# Mutating a helical minibinder against a DUF1272 protein

The target, a DUF1272 domain-containing protein from Chlamydiota: MDIACWKCGKHIADLPCRISFREMCPHCDSYLHCCKNCVNYQVGLPNNCKIPGTEHISYREGLNFCEEFVILGKAPGPQKDPKDALKRLFGD

The starting 93-residue minibinder: SFLRYFYRNVLDFIANLIRKYKKELSEEELVAFILEELDKDREMMLAALLEQARRNGGSPEDIKRYESKRKAMKEAYALARKEAERMVKEAMN

Predicted starting complex, target first:
């Protein structure tokens, strides 16, 4: 699969569907298997996670072994109300 | 379980190495290469687990989770070393 790095935004090609814990962005060396690159990451929720009861991981940019991890695969956009903004941009 | 989850990731790591190098190395060379990569990977993953535990603090619950995962990781690599030769043989045939 092809993604944008969650930290630097640059393109990463040819990733396997299940990324390894070891996978790093070749451009900025950020780990890809981390909280901030997870679809379930949401600031303001308990544990900043959409999944209740997940183990607390204080270093959210670091490699984790979270069994609920699902790769997000894009640069962090505005963390405000993105669904309304994205809908106006792409769904008009 | 965590053991099963982590073991699957290690097997995927081996499978990716086989795919990448099977046309460049003999079966015997590929097995030796993979065993060396597993040793390096084990040390790297155990170090990452320790670093995560250090950053999370040291409650008794956190220490227990750390030790359980550490034991599981060591077991996963022991199992993976035994499985690596079979995986290479199957892929090379």
């Amino acid at each position: 699969m092809d993604i944008a790095c969650w930290k630097c935004g640059k393109h990463i090609a040819d990733l396997p569907c299940r990324i390894s814990f070891r996978e790093m962005c070749p451009h900025c060396d950020s780990y890809l298997h981390c909280c901030k690159n997870c679809v379930n990451y949401q600031v303001g929720l308990p544990n900043n996670c959409k999944i209740p009861g997940t183990e607390h991981i204080s270093y959210r940019e670091g490699l984790n072994f979270c069994e609920e991890f699902v790769i997000l695969g894009k640069a962090p956009g505005p963390q405000k109300d993105p669904k309304d903004a994205l809908k106006r941009l792409f769904g008009d | 379980s965590f053991l099963r989850y982590f073991y699957r990731n290690v097997l995927d790591f081996i499978a990716n190495l086989i795919r990448k190098y099977k046309k460049e190395l003999s079966e015997e060379e590929l097995v030796a290469f993979i065993l060396e990569e597993l040793d390096k990977d084990r040390e790297m993953m155990l170090a990452a687990l320790l670093e995560q535990a250090r950053r999370n603090g040291g409650s008794p619950e956190d220490i227990k989770r750390y030790e359980s995962k550490r034991k599981a990781m060591k077991e996963a690599y022991a199992l993976a070393r035994k499985e690596a030769e079979r995986m290479v043989k199957e892929a090379m045939n």

The site lay in the target's loops. It offered hydrophobic F21, L63 and F65, positively charged R18 and R22, and a largely polar stretch from E55 to Y59. All structures and binding changes here came from computational prediction, with nothing measured in the lab. Each step mutated the parent, meaning the best binder so far.

## 1. Y5R and K69N

Binder Y5, in helix 1, lay against target F21, F65, C66 and E67 and hydrogen-bonded to the C66 backbone. Binder K69, in helix 3, formed a salt bridge with target E55. With both mutations, predicted binding dropped.

R5 reached target E67 and the F65 backbone but gave up the aromatic packing, while N69 found no lasting partner. Either loss could have been responsible.

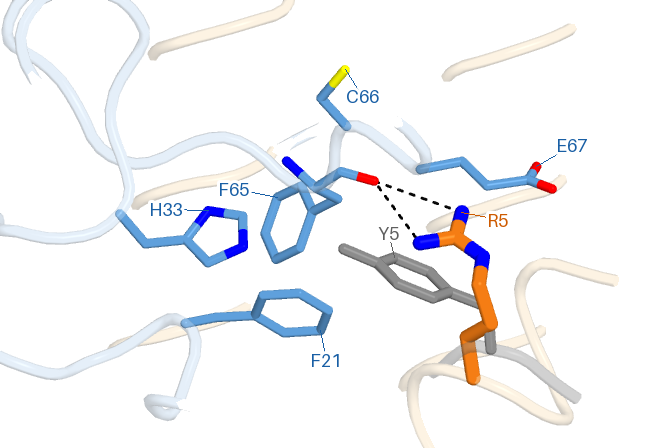
Y5R near target F21, F65, C66 and E67, with the old side chain gray, the new one orange and target residues blue. Throughout, dashed lines are the polar contacts of just the one model drawn; only those that persist from model to model count as bonds in the text.

## 2. R8Q

Binder R8, in helix 1, sat close to another positive charge, target R18. The binder with R8Q roughly matched the parent in predicted binding. Q8 rested against R18 without the repulsion, which had apparently cost little. The parent stayed.

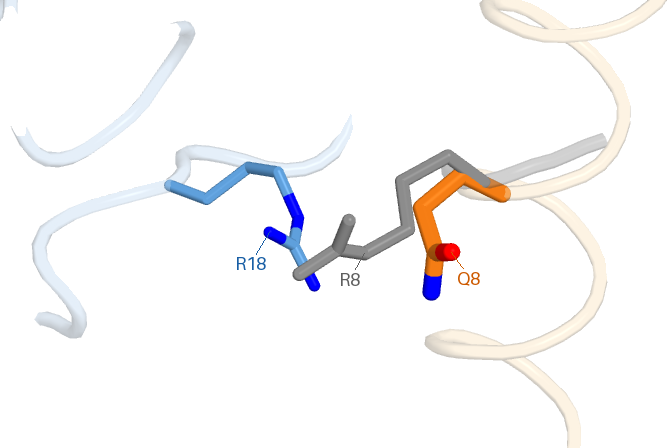
R8Q beside target R18.

## 3. K69D

This mutation reversed the charge of the lysine paired with target E55. In predicted binding, the advantage went to the parent. D69 made no stable contact, and binder N56 lost its hydrogen bond to the target H56 backbone. An acid was probably a poor neighbor for the glutamate.

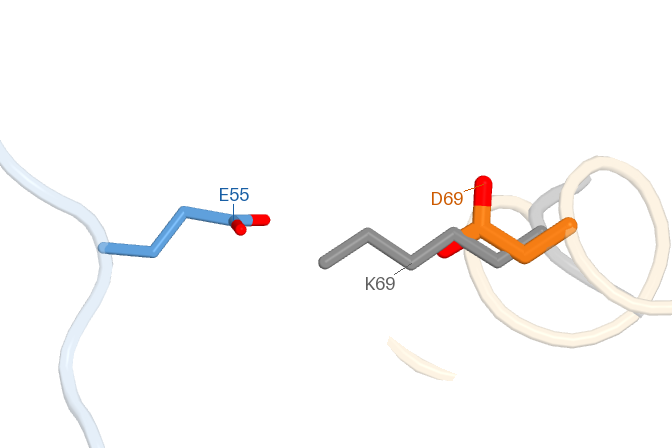
K69D beside target E55.

## 4. M45G

Binder M45, in helix 2, nestled against target F21, L63 and F65. The M45G variant was compared with the parent, and its modelled binding was judged worse.

Glycine only grazed F65, and binder N56 lost its bond to the target S58 backbone. New contacts with target S20 and P16 did not compensate. Glycine likely left a gap and may have loosened the helix.

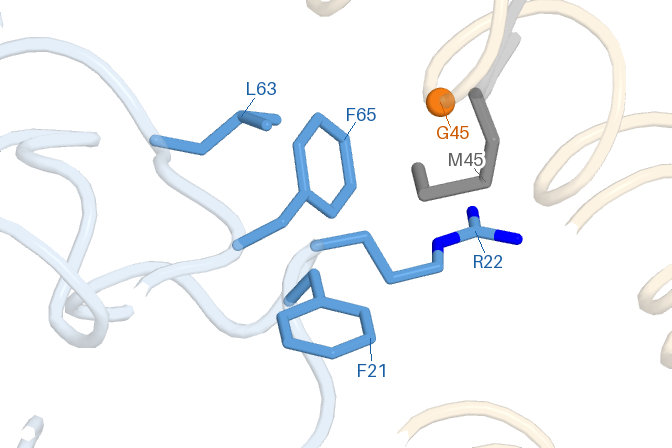
M45G among target F21, R22, L63 and F65.

## 5. F13Y and M45L

Binder F13, in helix 1, leaned on target R22, while M45 covered the hydrophobic patch. The pair was predicted to enhance affinity, and this variant became the parent.

Y13 still met target R22, and L45 added R22 to methionine's partners. Binder Q52 also gained hydrogen bonds to the backbone of target Y59, G62 and L63. Helix 2 may have seated better, though neither mutation could be credited alone.

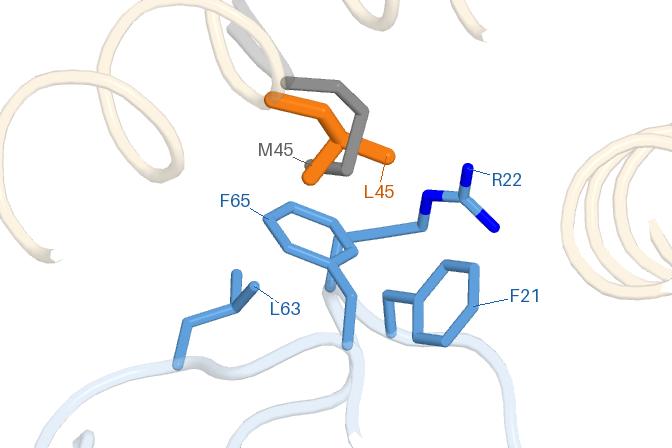
M45L among target F21, R22, L63 and F65.

## 6. R65K

Here the mutated residue was binder R65, which lay against target E55 from helix 3. Computed binding was essentially unaffected, and the parent was kept. Lysine scarcely reached E55, suggesting that close packing there mattered little.

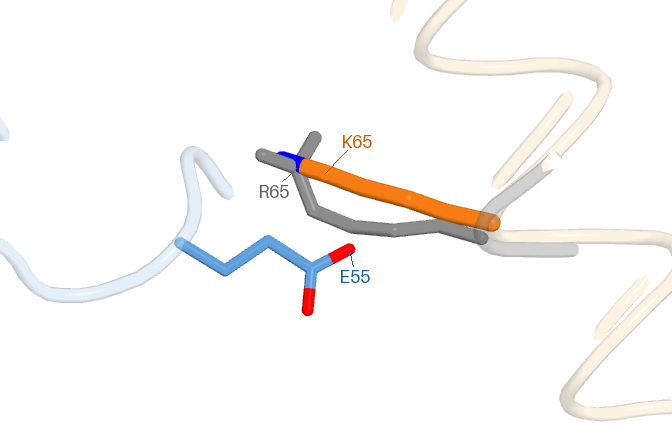
R65K beside target E55.

## 7. D41G and Q52T

In helix 2, binder D41 formed a salt bridge with target R22, and Q52 bonded to the backbone of target Y59, G62 and L63. Given both mutations, predicted binding fell sharply.

The variant could not be placed reliably on the target, so its contacts were unknown. It plausibly lost polar anchors at both positions, but their shares of the damage could not be separated.

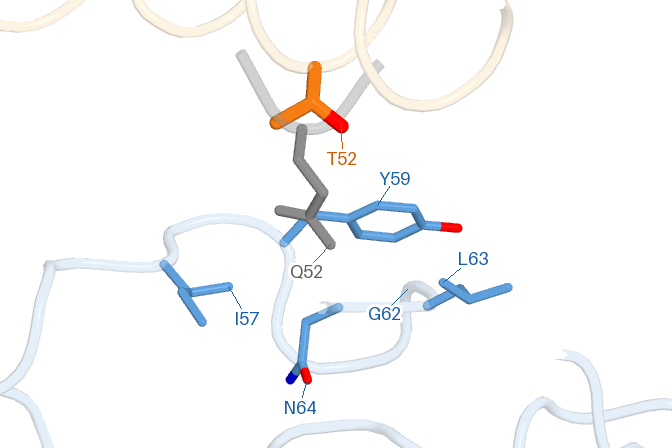
Q52T, with the variant laid onto the parent's pose, near target Y59, G62 and L63.

## 8. L45M and L46F

Binder L45 touched target F21, R22, L63 and F65, while its neighbor L46 had no consistent target contact. The double mutant was predicted to bind about as well as the parent and was not kept.

M45 retained target L63 and F65, and F46 stayed out of the interface. Binder A48 gained target F65 as binder M44 lost target R22. Methionine appeared to be an adequate substitute here.

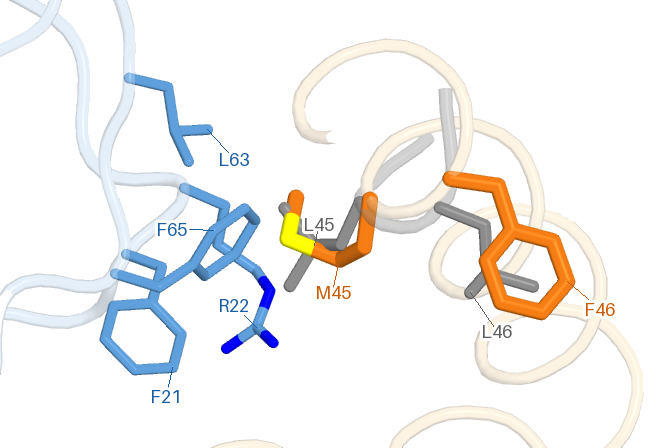
L45M and L46F with target F21, R22, L63 and F65.

## 9. L49F

Binder L49, in helix 2, rested on target F65. The predicted binding comparison favored the parent. F49 still met F65, but binder L45 lost target L63, and binder Q52 lost its bond to target G62. The larger ring may have nudged the helix out of place.

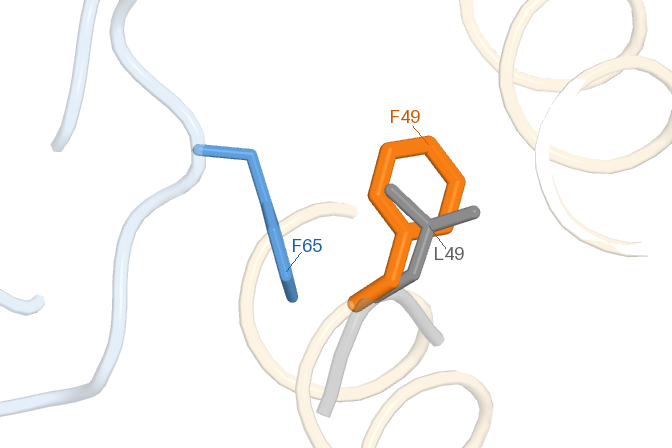
L49F beside target F65.

## 10. R8Y

In this parent, binder R8 touched target R18 despite their like charges. The R8Y variant's computed binding was judged equivalent, so the parent stood. Tyrosine made no persistent contact, and binder L45 slipped off target L63. As in step 2, removing the charge seemed to gain little.

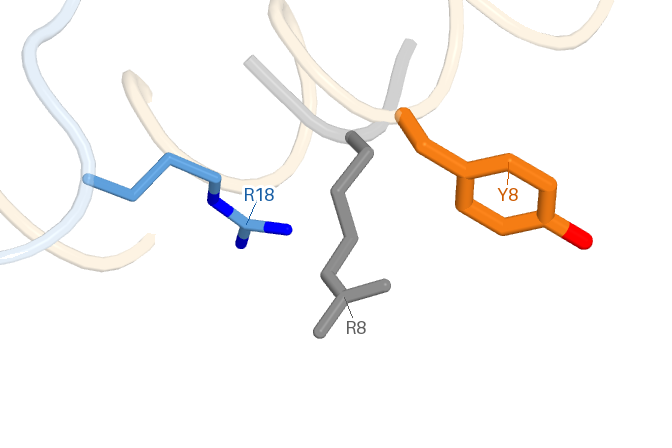
R8Y beside target R18.

## 11. F6W and R65V

Binder F6, in helix 1, contacted target F21 and F65, and binder R65 contacted target E55. Together the mutations were predicted to reduce affinity.

W6 kept its aromatic partners, while V65 hardly reached E55. Binder Y5 lost target F65, and binder L45 lost target L63 and F65. Crowding by tryptophan was plausible, but valine, a poor helix former, could also have contributed.

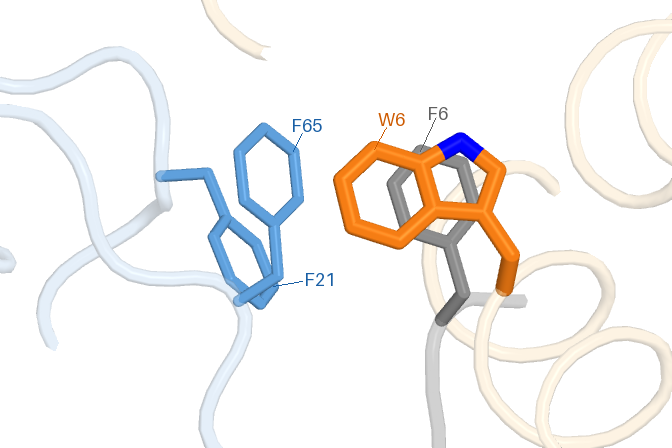
F6W with target F21 and F65.

## 12. N9D

Binder N9, in helix 1, touched target F21 and hydrogen-bonded to target R22 and the I19 backbone. Predicted binding was enhanced by N9D, which was carried forward.

D9 formed a salt bridge with R22, bonded to the F21 backbone and lay against target S20 and F21. Adding a complementary charge at nearly the same size probably outweighed the hydrophobic contacts that binder Y5 and L45 lost.

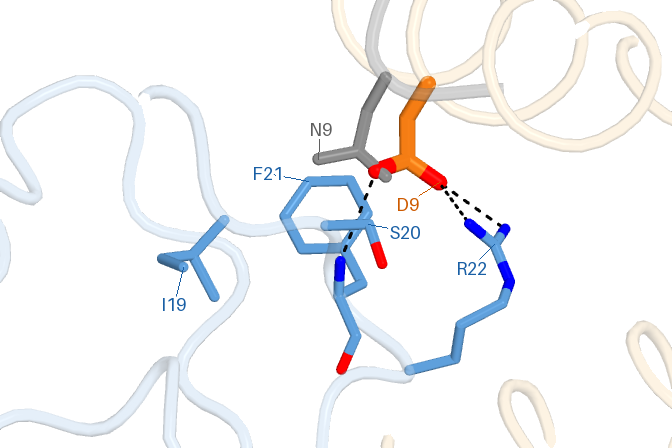
N9D among target I19, S20, F21 and R22.

## 13. D12N

Binder D12, in helix 1, only brushed target R18 in this parent. With D12N, expected binding stayed about level, and the parent remained. N12 had no regular partner, and binder R8 came away from R18. This edge of the site seemed to contribute little.

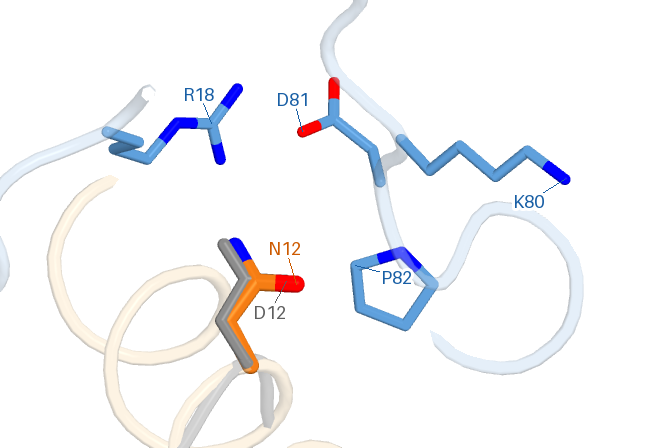
D12N, with the old binder laid onto the new pose, near target R18, K80, D81 and P82.

## 14. Q52S

Binder Q52 lay against target Y59 and bonded to the backbone of Y59, G62 and L63. The binder with Q52S underperformed the parent in predicted binding.

Serine kept only the L63 bond, although binder N56 gained one to the Y59 backbone. Serine was probably too short to span the loop, which may also have been true of threonine in step 7.

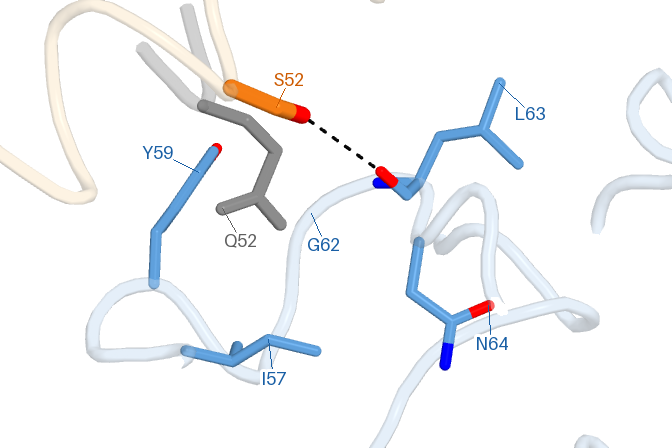
Q52S near target Y59, G62 and L63.

## 15. N56D

Binder N56, in helix 2, hydrogen-bonded to the side chain and backbone of target S58. Predicted binding came out as a near tie, leaving the parent in place. Aspartate preserved those bonds, so either residue apparently served. Binder R65 gained a salt bridge with target E55, without evident benefit.

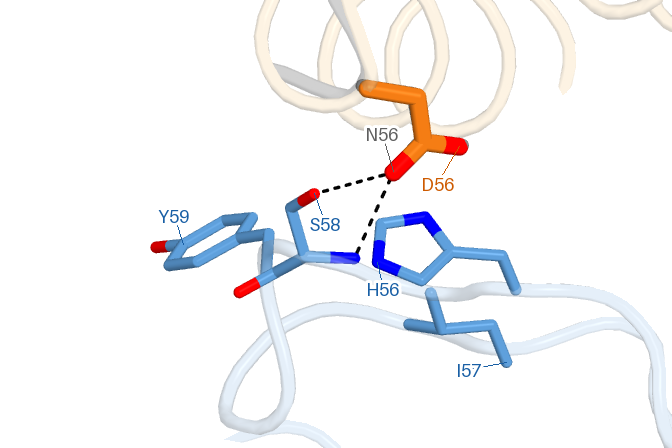
N56D near target H56, I57, S58 and Y59.

## 16. A48L

Binder A48, in helix 2, touched only target L63. Set against the parent, the A48L variant's modelled binding was judged better, and it became the new parent.

Leucine reached both target L63 and F65, likely filling space that alanine had left open. Elsewhere, binder Y5 moved from target C66 to H33, binder Q52 gained a hydrogen bond to target E55, and binder F6 lost target F65. These shifts may also have mattered.

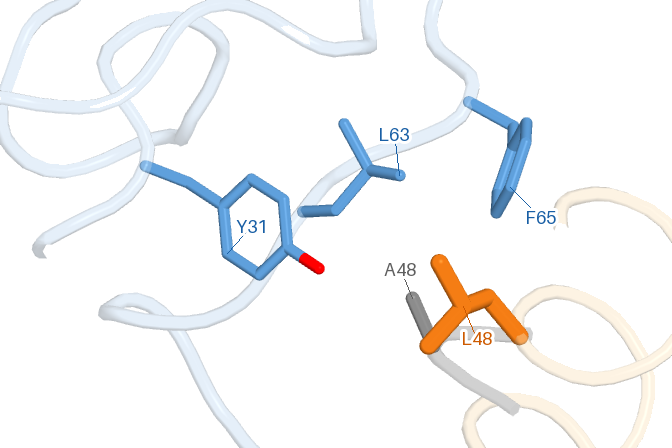
A48L with target Y31, L63 and F65.

## 17. R8Q and L45M

Binder R8 still lay against target R18, while L45 now only skimmed target R22, L63 and F65. The pair was predicted to be roughly affinity-neutral and was not adopted.

Q8 touched target R18, and M45 settled against target F21, R22 and F65. Binder F6 regained F65, but binder F2 lost a backbone bond to target E67, and binder D41 lost its packing against R22. Gains and losses may have cancelled.

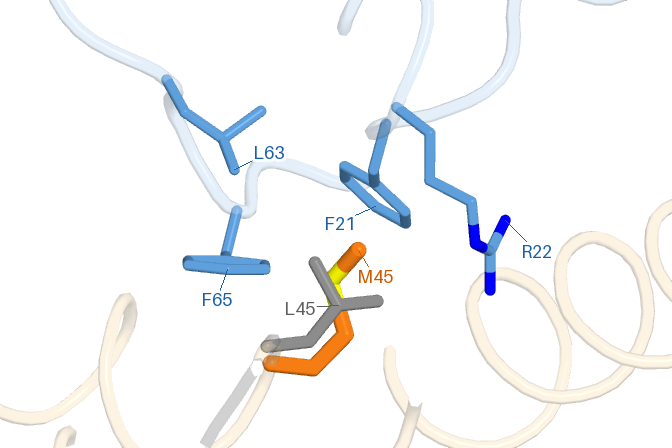
L45M among target F21, R22, L63 and F65.

## The resulting design and what the target wants

The best design came from step 16 and carried N9D, F13Y, M45L and A48L. Its predicted binding was far better than the starting design's, and its interface was modelled with confidence.

Its sequence: SFLRYFYRDVLDYIANLIRKYKKELSEEELVAFILEELDKDREMLLALLLEQARRNGGSPEDIKRYESKRKAMKEAYALARKEAERMVKEAMN

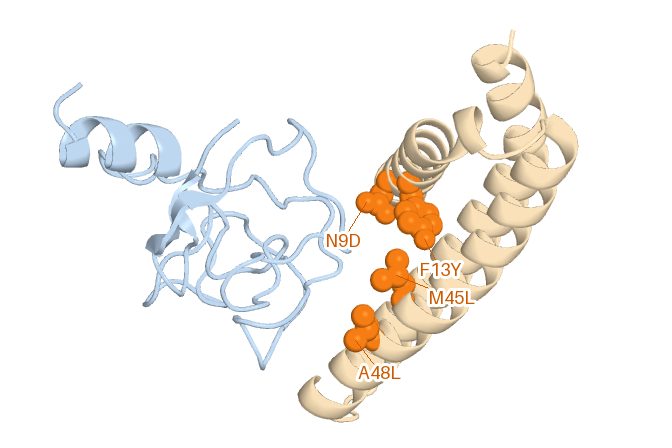
The final complex, with the target pale blue, the binder pale orange and side chains that differ from the start as orange spheres.

The predictions favored well-fitted hydrophobic cover over target F21, L63 and F65, supplied by binder aromatics F2, Y5 and F6, leucines at 48 and 49, and M73. Binder position 45 accepted leucine or methionine. Extra bulk helped at 48, whereas phenylalanine at 49 hurt.

Around that patch, they favored complementary charges, with binder D9 and D41 at target R22 and binder K69 at target E55, although D41 was never mutated alone. Binder position 52 did best with the long polar reach of glutamine. Positions 8, 12 and 56 tolerated the substitutions tried, and 65 tolerated lysine.

The predictions argued against glycine at binder position 45, serine at 52 and aspartate at 69. They also disfavored Y5R with K69N, F6W with R65V and, most strongly, D41G with Q52T.